The target is a ubiquitin-like protein from Neoptera, possibly a single domain of it: MVCRPIPSDKINLRLILVSGKTEEFLFSATESAGEIAQHVFDNWPEDWAEEAVAKAEILRLIYQGRFLHSNVTLGALGLPFGRTTVMHLVPRENLPEPNSQDQRQKSKGGSSSCCSTSCSIL

The starting binder is a nanobody: EVQLVESGGGVVQPGGSLRLSCAASGFSISTYIMYWYRQAAGIERELIARIFSKGIGLYVDSVKGRFTISRDNSENTMYLQMNSLRAEDTGLYYCAAIDAKLSTEFAEGYWGQGTLVTVSS

In silico complex, binder last:
């Protein structure tokens, strides 16, 4: 099995959108889920233009079926250096205006049916 | 020579409107992501809107619904229509451009010199 060359001091995240589009980003182990979401928001790929969101705090990361709290670092997750880890990047769901308070609490964890369970395929 | 030149800034009363232009020369904006930033006194420059090469515009919450970003590739110019202006919109407005193929690489882009918008009674 051959892995792609990734810097030995970096973690490569392959992010999958609800649409199924993917893009890869390199991060250090000290970066938190919130910082990662902000970085991706700031460096939004042209190919993802149709999925763009209005603000970074709408974006949530899902790893192994669970939302990551914004303060969780990649190092705290024990992710391997020099390898690709797959996560989903999802926006909060839009809710009707009369029930706006439910949007943040009633989201089903943001899970996506397009989520891939394989993070290293060669 | 590559250049971005902003124009259309000025003094306007609260609730008023202005239209900013960002004219590019020395390159075609057709394959670029274009941006508007603003900088108020004592504050770091902030992104307020962007428009992808495909024409999709995106805004920060503080200007959404009031500002409209657009591009005219045949005129090699990007625009920002600013409506319902507030005192907090006062600042120096910059345009910027980055090659769409390089947007994820932190590639250095082109910057304008800025145009001043003052919202005051």
């Amino acid at each position: 099995m051959v892995c792609r060359p990734i810097p030995s001091d970096k973690i490569n995240l392959r992010l999958i959108l609800v649409s199924g589009k993917t893009e890869e980003f390199l991060f250090s182990a000290t970066e938190s889920a919130g910082e990662i979401a902000q970085h991706v928001f700031d460096n939004w790929p042209e190919d993802w233009a149709e999925e763009a969101v209005a603000k970074a705090e709408i974006l949530r990361l899902i790893y192994q079926g669970r939302f990551l709290h914004s303060n969780v670092t990649l190092g705290a997750l024990g992710l391997p250096f020099g390898r690709t880890t797959v996560m989903h990047l999802v926006p909060r769901e839009n809710l009707p205006e009369p029930n706006s308070q439910d949007q943040r609490q009633k989201s089903k964890g943001g899970s996506s049916s397009c989520c891939s369970t394989s993070c290293s395929i060669l | 020579e590559v250049q971005l030149v902003e124009s259309g800034g000025g003094v306007v009363q609260p609730g008023g409107s202005l239209r900013l232009s960002c004219a590019a020369s020395g390159f075609s904006i057709s394959t670029y992501i274009m941006y508007w930033y603003r900088q108020a006194a004592g504050i770091e420059r902030e992104l307020i809107a962007r428009i992808f090469s495909k024409g999709i515009g995106l805004y920060v919450d503080s200007v959404k619904g009031r500002f409209t970003i657009s591009r005219d590739n045949s005129e090699n110019t990007m625009y920002l229509q600013m409506n319902s202006l507030r005192a907090e919109d006062t600042g120096l407005y910059y345009c910027a451009a980055i090659d769409a193929k390089l947007s994820t690489e932190f590639a250095e882009g082109y910057w304008g010199q800025g145009t001043l918008v003052t919202v005051s009674s």

Numbering is sequential along each chain, with no antibody scheme. The site centres on a target stretch from F41 to K55, mixing aromatic rings, small alanines and acidic side chains. In the binder's CDR2, R50 hydrogen-bonds to the backbone of target F41, F52 lies against target W44, E46, A49 and A52, and S53 and K54 hydrogen-bond to target E46. All structures are predicted by computer, and outcomes come from scoring their interfaces, not from measurement. Each mutant is built on, and compared with, the reference: the best design so far.

The first mutant is L58→K/Y59→T, in CDR2, where L58 rests on target A52 and Y59 grazes target A54. Predicted binding is weaker, and the start remains the reference. The mutant cannot be placed reliably, so contacts offer no explanation, and neither edit can be singled out.

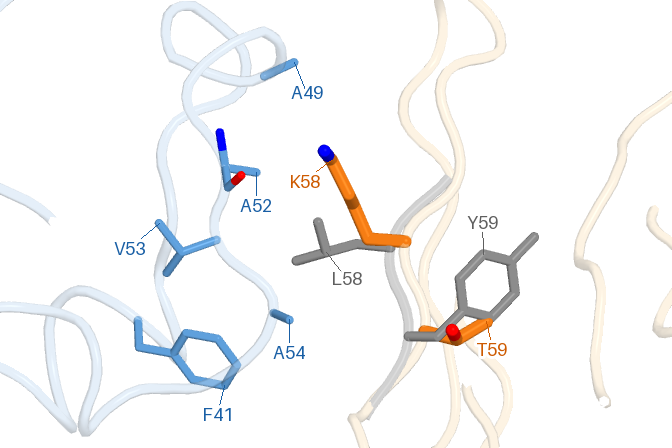
L58→K/Y59→T is overlaid on the reference pose, with old side chains gray, new ones orange, and target F41, A49, A52, V53 and A54 blue. Only one of the repeated predictions is pictured each time, with dashes for its possible hydrogen bonds; the text goes by what most predictions agree on, which may be fewer bonds.

G109→K adds a side chain at a CDR3 position with no stable target contact. This mutant is predicted to bind far more tightly and becomes the reference. K109 hydrogen-bonds to the backbone of target D42, and the pose shifts, bringing binder F106 against target F25 and F27. Lysine's long reach probably supplies an extra anchor.

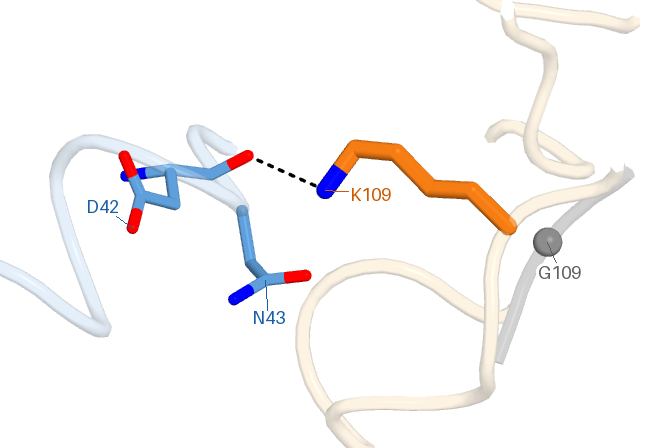
G109→K appears beside target D42 and N43, with the old binder overlaid on the new pose.

E105→R reverses the charge of a CDR3 residue that makes no lasting contact. It is inferior by the score and is dropped. R105 forms a salt bridge with target E24, hydrogen-bonds to target N12 and touches target L26, but also approaches the positive target R4. That repulsion may outweigh the gains, especially as binder L47 and I56 lose contact with target F41 and A49, respectively.

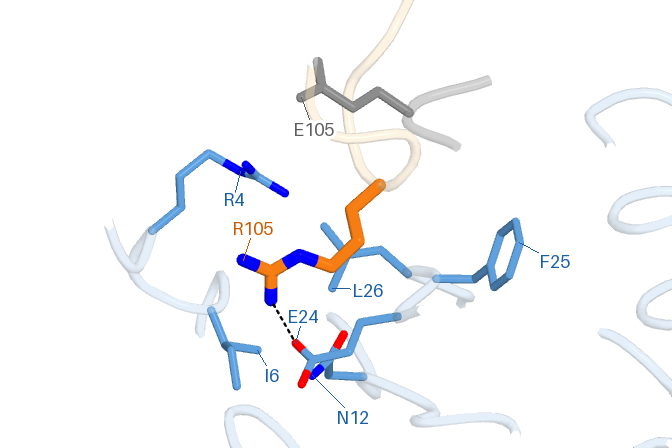
E105→R is shown among target R4, N12, E24 and L26.

T104→P/E105→R pairs the same arginine with an edit to T104, which touches target E23, F25 and P45. The pair is predicted to boost binding, and both edits carry forward. P104 keeps target E23 and F25, while R105 lies along target E24 to L26, salt-bridging E24 without the close approach to R4. Proline thus makes the difference when R105 is present, perhaps by restraining the loop so that arginine sits more favorably.

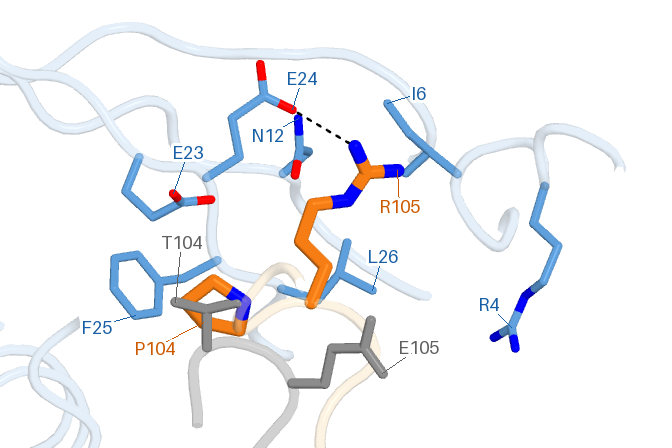
T104→P/E105→R faces target E23, E24, F25 and L26, with R4 also drawn.

P104→M replaces that proline, which sits against target E23 and F25, with a flexible chain. Predicted binding is weaker, so proline stays. M104 keeps both contacts, reaches target P45 and makes a backbone hydrogen bond to target E23. Loop restraint seems to matter more here than extra contacts.

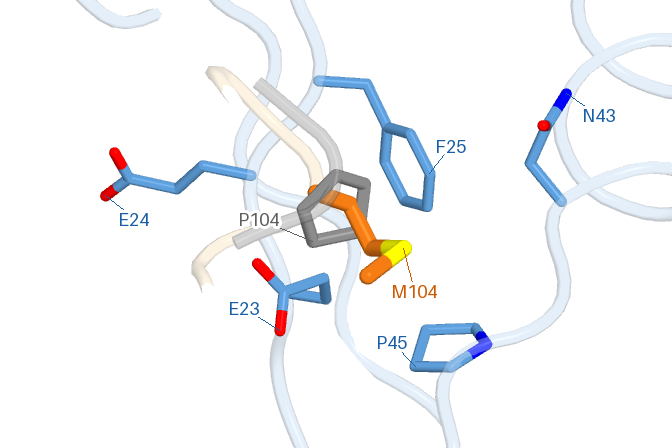
P104→M is drawn with target E23, F25 and P45.

Y35→E changes a CDR1 tyrosine that only skims target D42, N43 and W44. Predicted binding is essentially unchanged, and the reference stands. E35 just brushes target D42, while binder L47, F52 and I56 gain contacts. The ring probably contributes little.

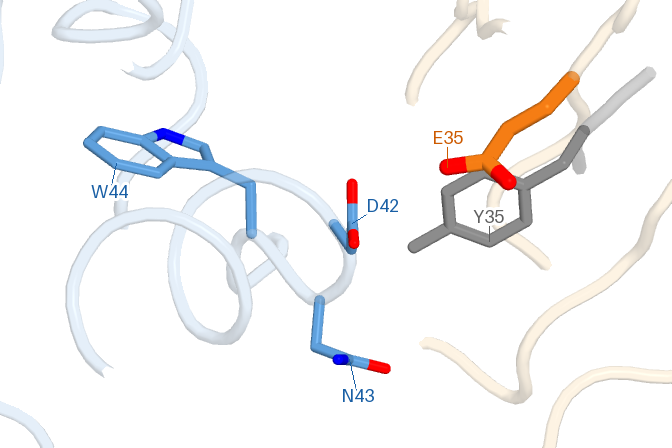
Y35→E lies near target D42, N43 and W44.

K109→A trims the lysine that bonds to the backbone of target D42. The edit is predicted to diminish binding and is set aside. Alanine makes no consistent contact, supporting the idea that this position needs reach and a hydrogen-bond donor.

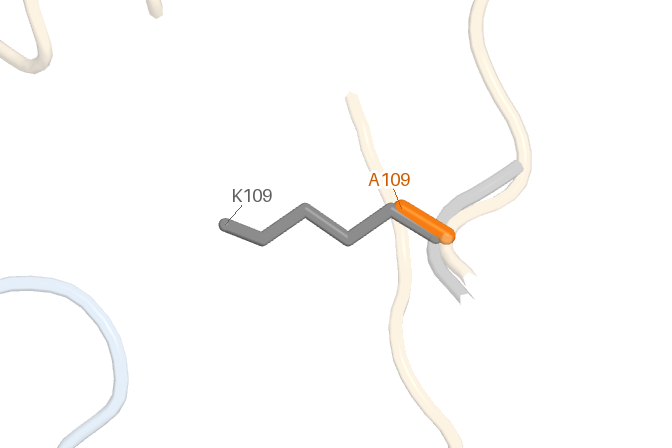
K109→A is shown with the old binder overlaid on the new pose and no target residue near enough to draw.

F106→Y adds a hydroxyl to a CDR3 ring that now leans on target R4. The mutant is about level by the score, and F106 stays. Tyrosine makes the same contact, suggesting that the ring does the work.

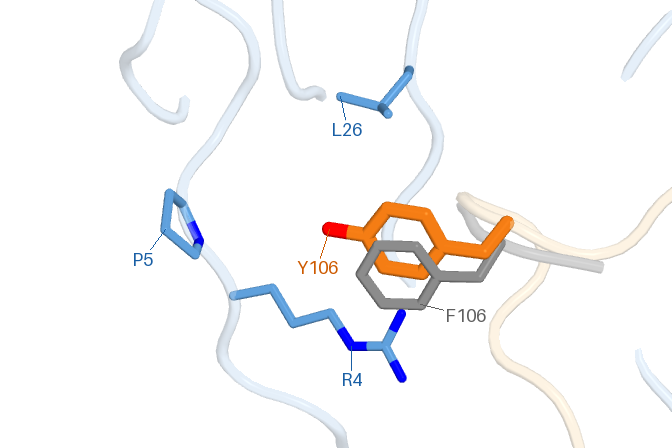
F106→Y sits beside target R4, P5 and L26.

S53→Y/F106→W alters both that ring on target R4 and the serine whose backbone and side chain bond to target E46. Predicted binding hardly moves, and neither edit is kept. Y53 retains the backbone bond and lies against target E46, while W106 spreads over target R4, P7 and L26. Packing may substitute for the serine's lost bond, although the two edits could also offset each other.

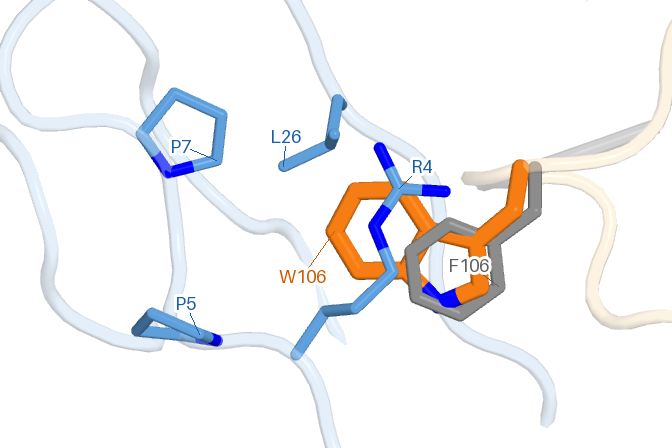
F106→W is shown with target R4, P5, P7 and L26.

S53→G removes the side chain from the same partner of target E46. This mutant is predicted to bind far more weakly, so serine remains. G53 holds no stable contact, and the pose shifts. Since tyrosine appears tolerated, the missing serine hydroxyl is unlikely to be the whole cause. Glycine's flexibility may unsettle the backbone that grips target E46.

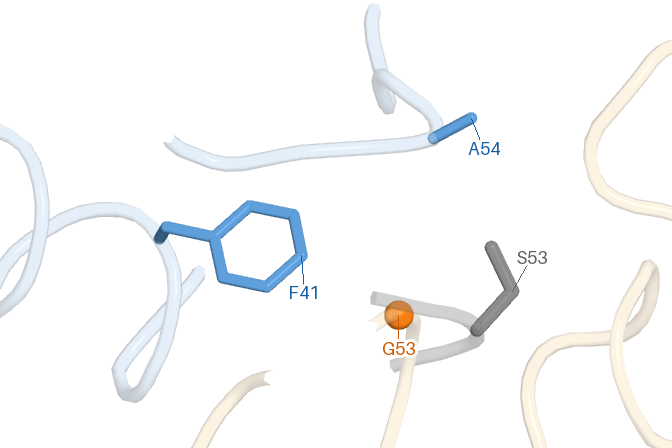
S53→G appears with target F41 and A54, with the old binder overlaid on the new pose.

R50→Y exchanges the arginine that bonds to the backbone of target F41. The result is inferior by the score and is discarded. Y50 loses that bond and only grazes target W44 and A52, while binder F52 slips off target W44. A rigid ring apparently cannot place a donor where arginine does.

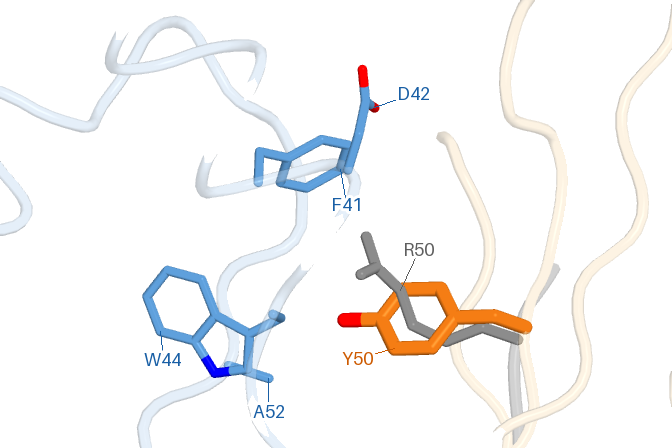
R50→Y is drawn among target F41, D42, W44 and A52.

L58→N puts an amide in place of the leucine resting on target A52. Predicted binding is stronger, making this the reference. N58 keeps that contact and hydrogen-bonds to the backbone of target V53. Binder L47, R50 and F52 also gain contacts with target F41, W44 and A52, respectively. A short polar side chain probably suits this exposed backbone.

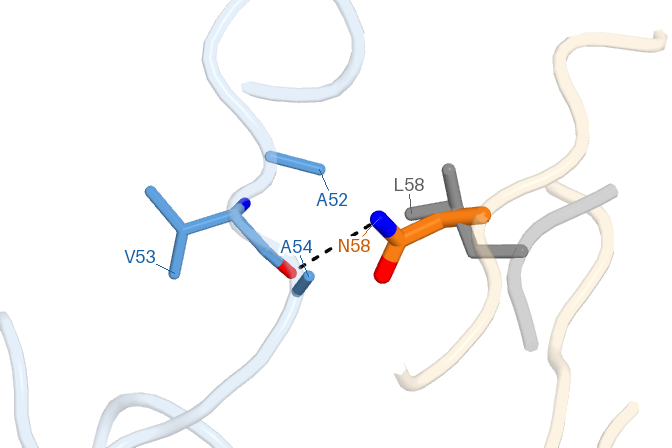
L58→N lies alongside target A52, V53 and A54.

I33→F/K109→R enlarges two residues: I33 in CDR1, which touches target E46, and K109, which now bonds to target N43 as well as the D42 backbone. The pair is predicted to diminish binding greatly and is dropped. No dependable pose emerges. Crowding is plausible, but either edit could be responsible.

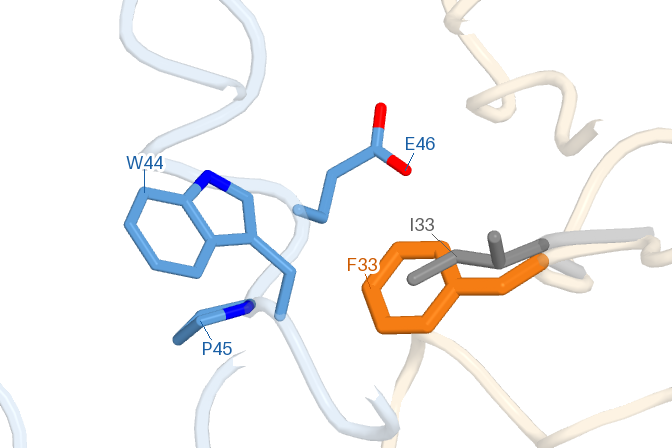
I33→F is overlaid on the reference pose near target W44, P45 and E46.

K109→Y swaps the same partner of target D42 and N43 for an aromatic residue. The mutant is predicted to bind more weakly, and lysine stays. Y109 keeps the bond to the target D42 backbone but loses N43, although binder P104 gains target P45. The missing bond, or the loss of positive charge near an acidic surface, may explain the decline.

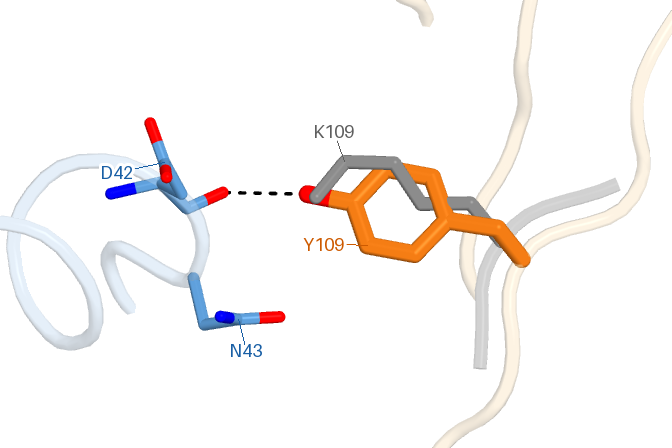
K109→Y faces target D42 and N43.

Y59→W/S103→K changes two peripheral residues: Y59 brushes target A54, and S103 skims target E23 and E24. Predicted binding is weaker, so neither is adopted. W59 and K103 remain only lightly in touch with target A54 and E23, while binder P104 gains target P45 and R105 bonds to target N12. These contacts do not explain the loss.

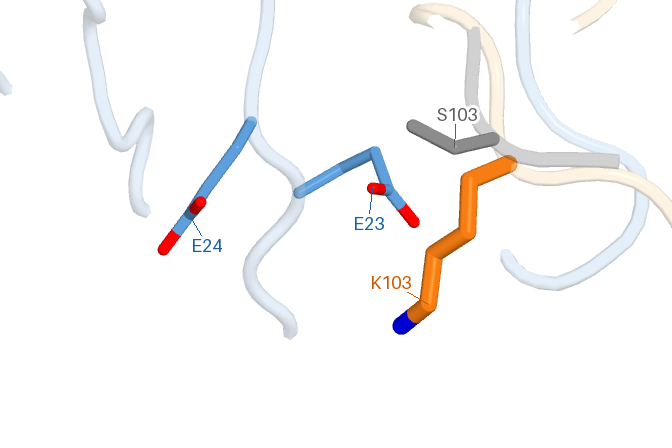
S103→K is shown near target E23 and E24.

The best design overall carries L58→N/T104→P/E105→R/G109→K. Its interface is confidently modelled, and it is predicted to bind far more tightly than the start.

Its sequence is: EVQLVESGGGVVQPGGSLRLSCAASGFSISTYIMYWYRQAAGIERELIARIFSKGIGNYVDSVKGRFTISRDNSENTMYLQMNSLRAEDTGLYYCAAIDAKLSPRFAEKYWGQGTLVTVSS

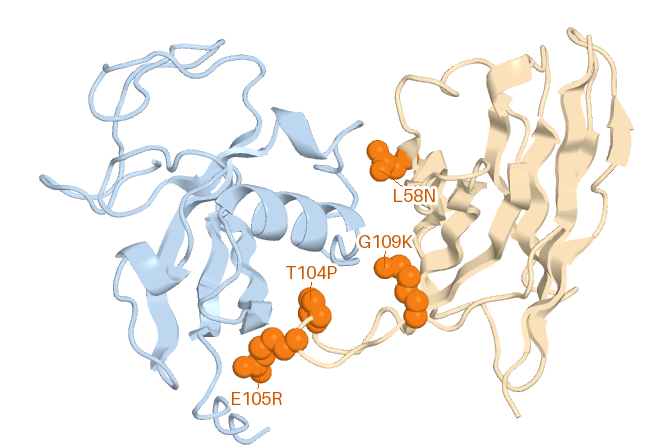
The whole final complex shows the target in pale blue and the binder in pale orange, with side chains that differ from the start as orange spheres.

The predictions favor a binder that hydrogen-bonds to this target's exposed backbone, with arginine at 50 for target F41, asparagine at 58 for target V53, and lysine at 109 for target D42. In CDR2, aromatic F52 and aliphatic I56 cover the patch around target W44 and A49, while S53 and K54 hold target E46. Along the target strand from E23 to L26, arginine at binder 105 is favored when proline precedes it, and binder 106 appears to accept different aromatic rings. The predictions argue against glycine at binder 53, tyrosine at 50 or 109, a very small residue at 109, and trading the proline at 104 for a flexible chain, even one that touches more of the target.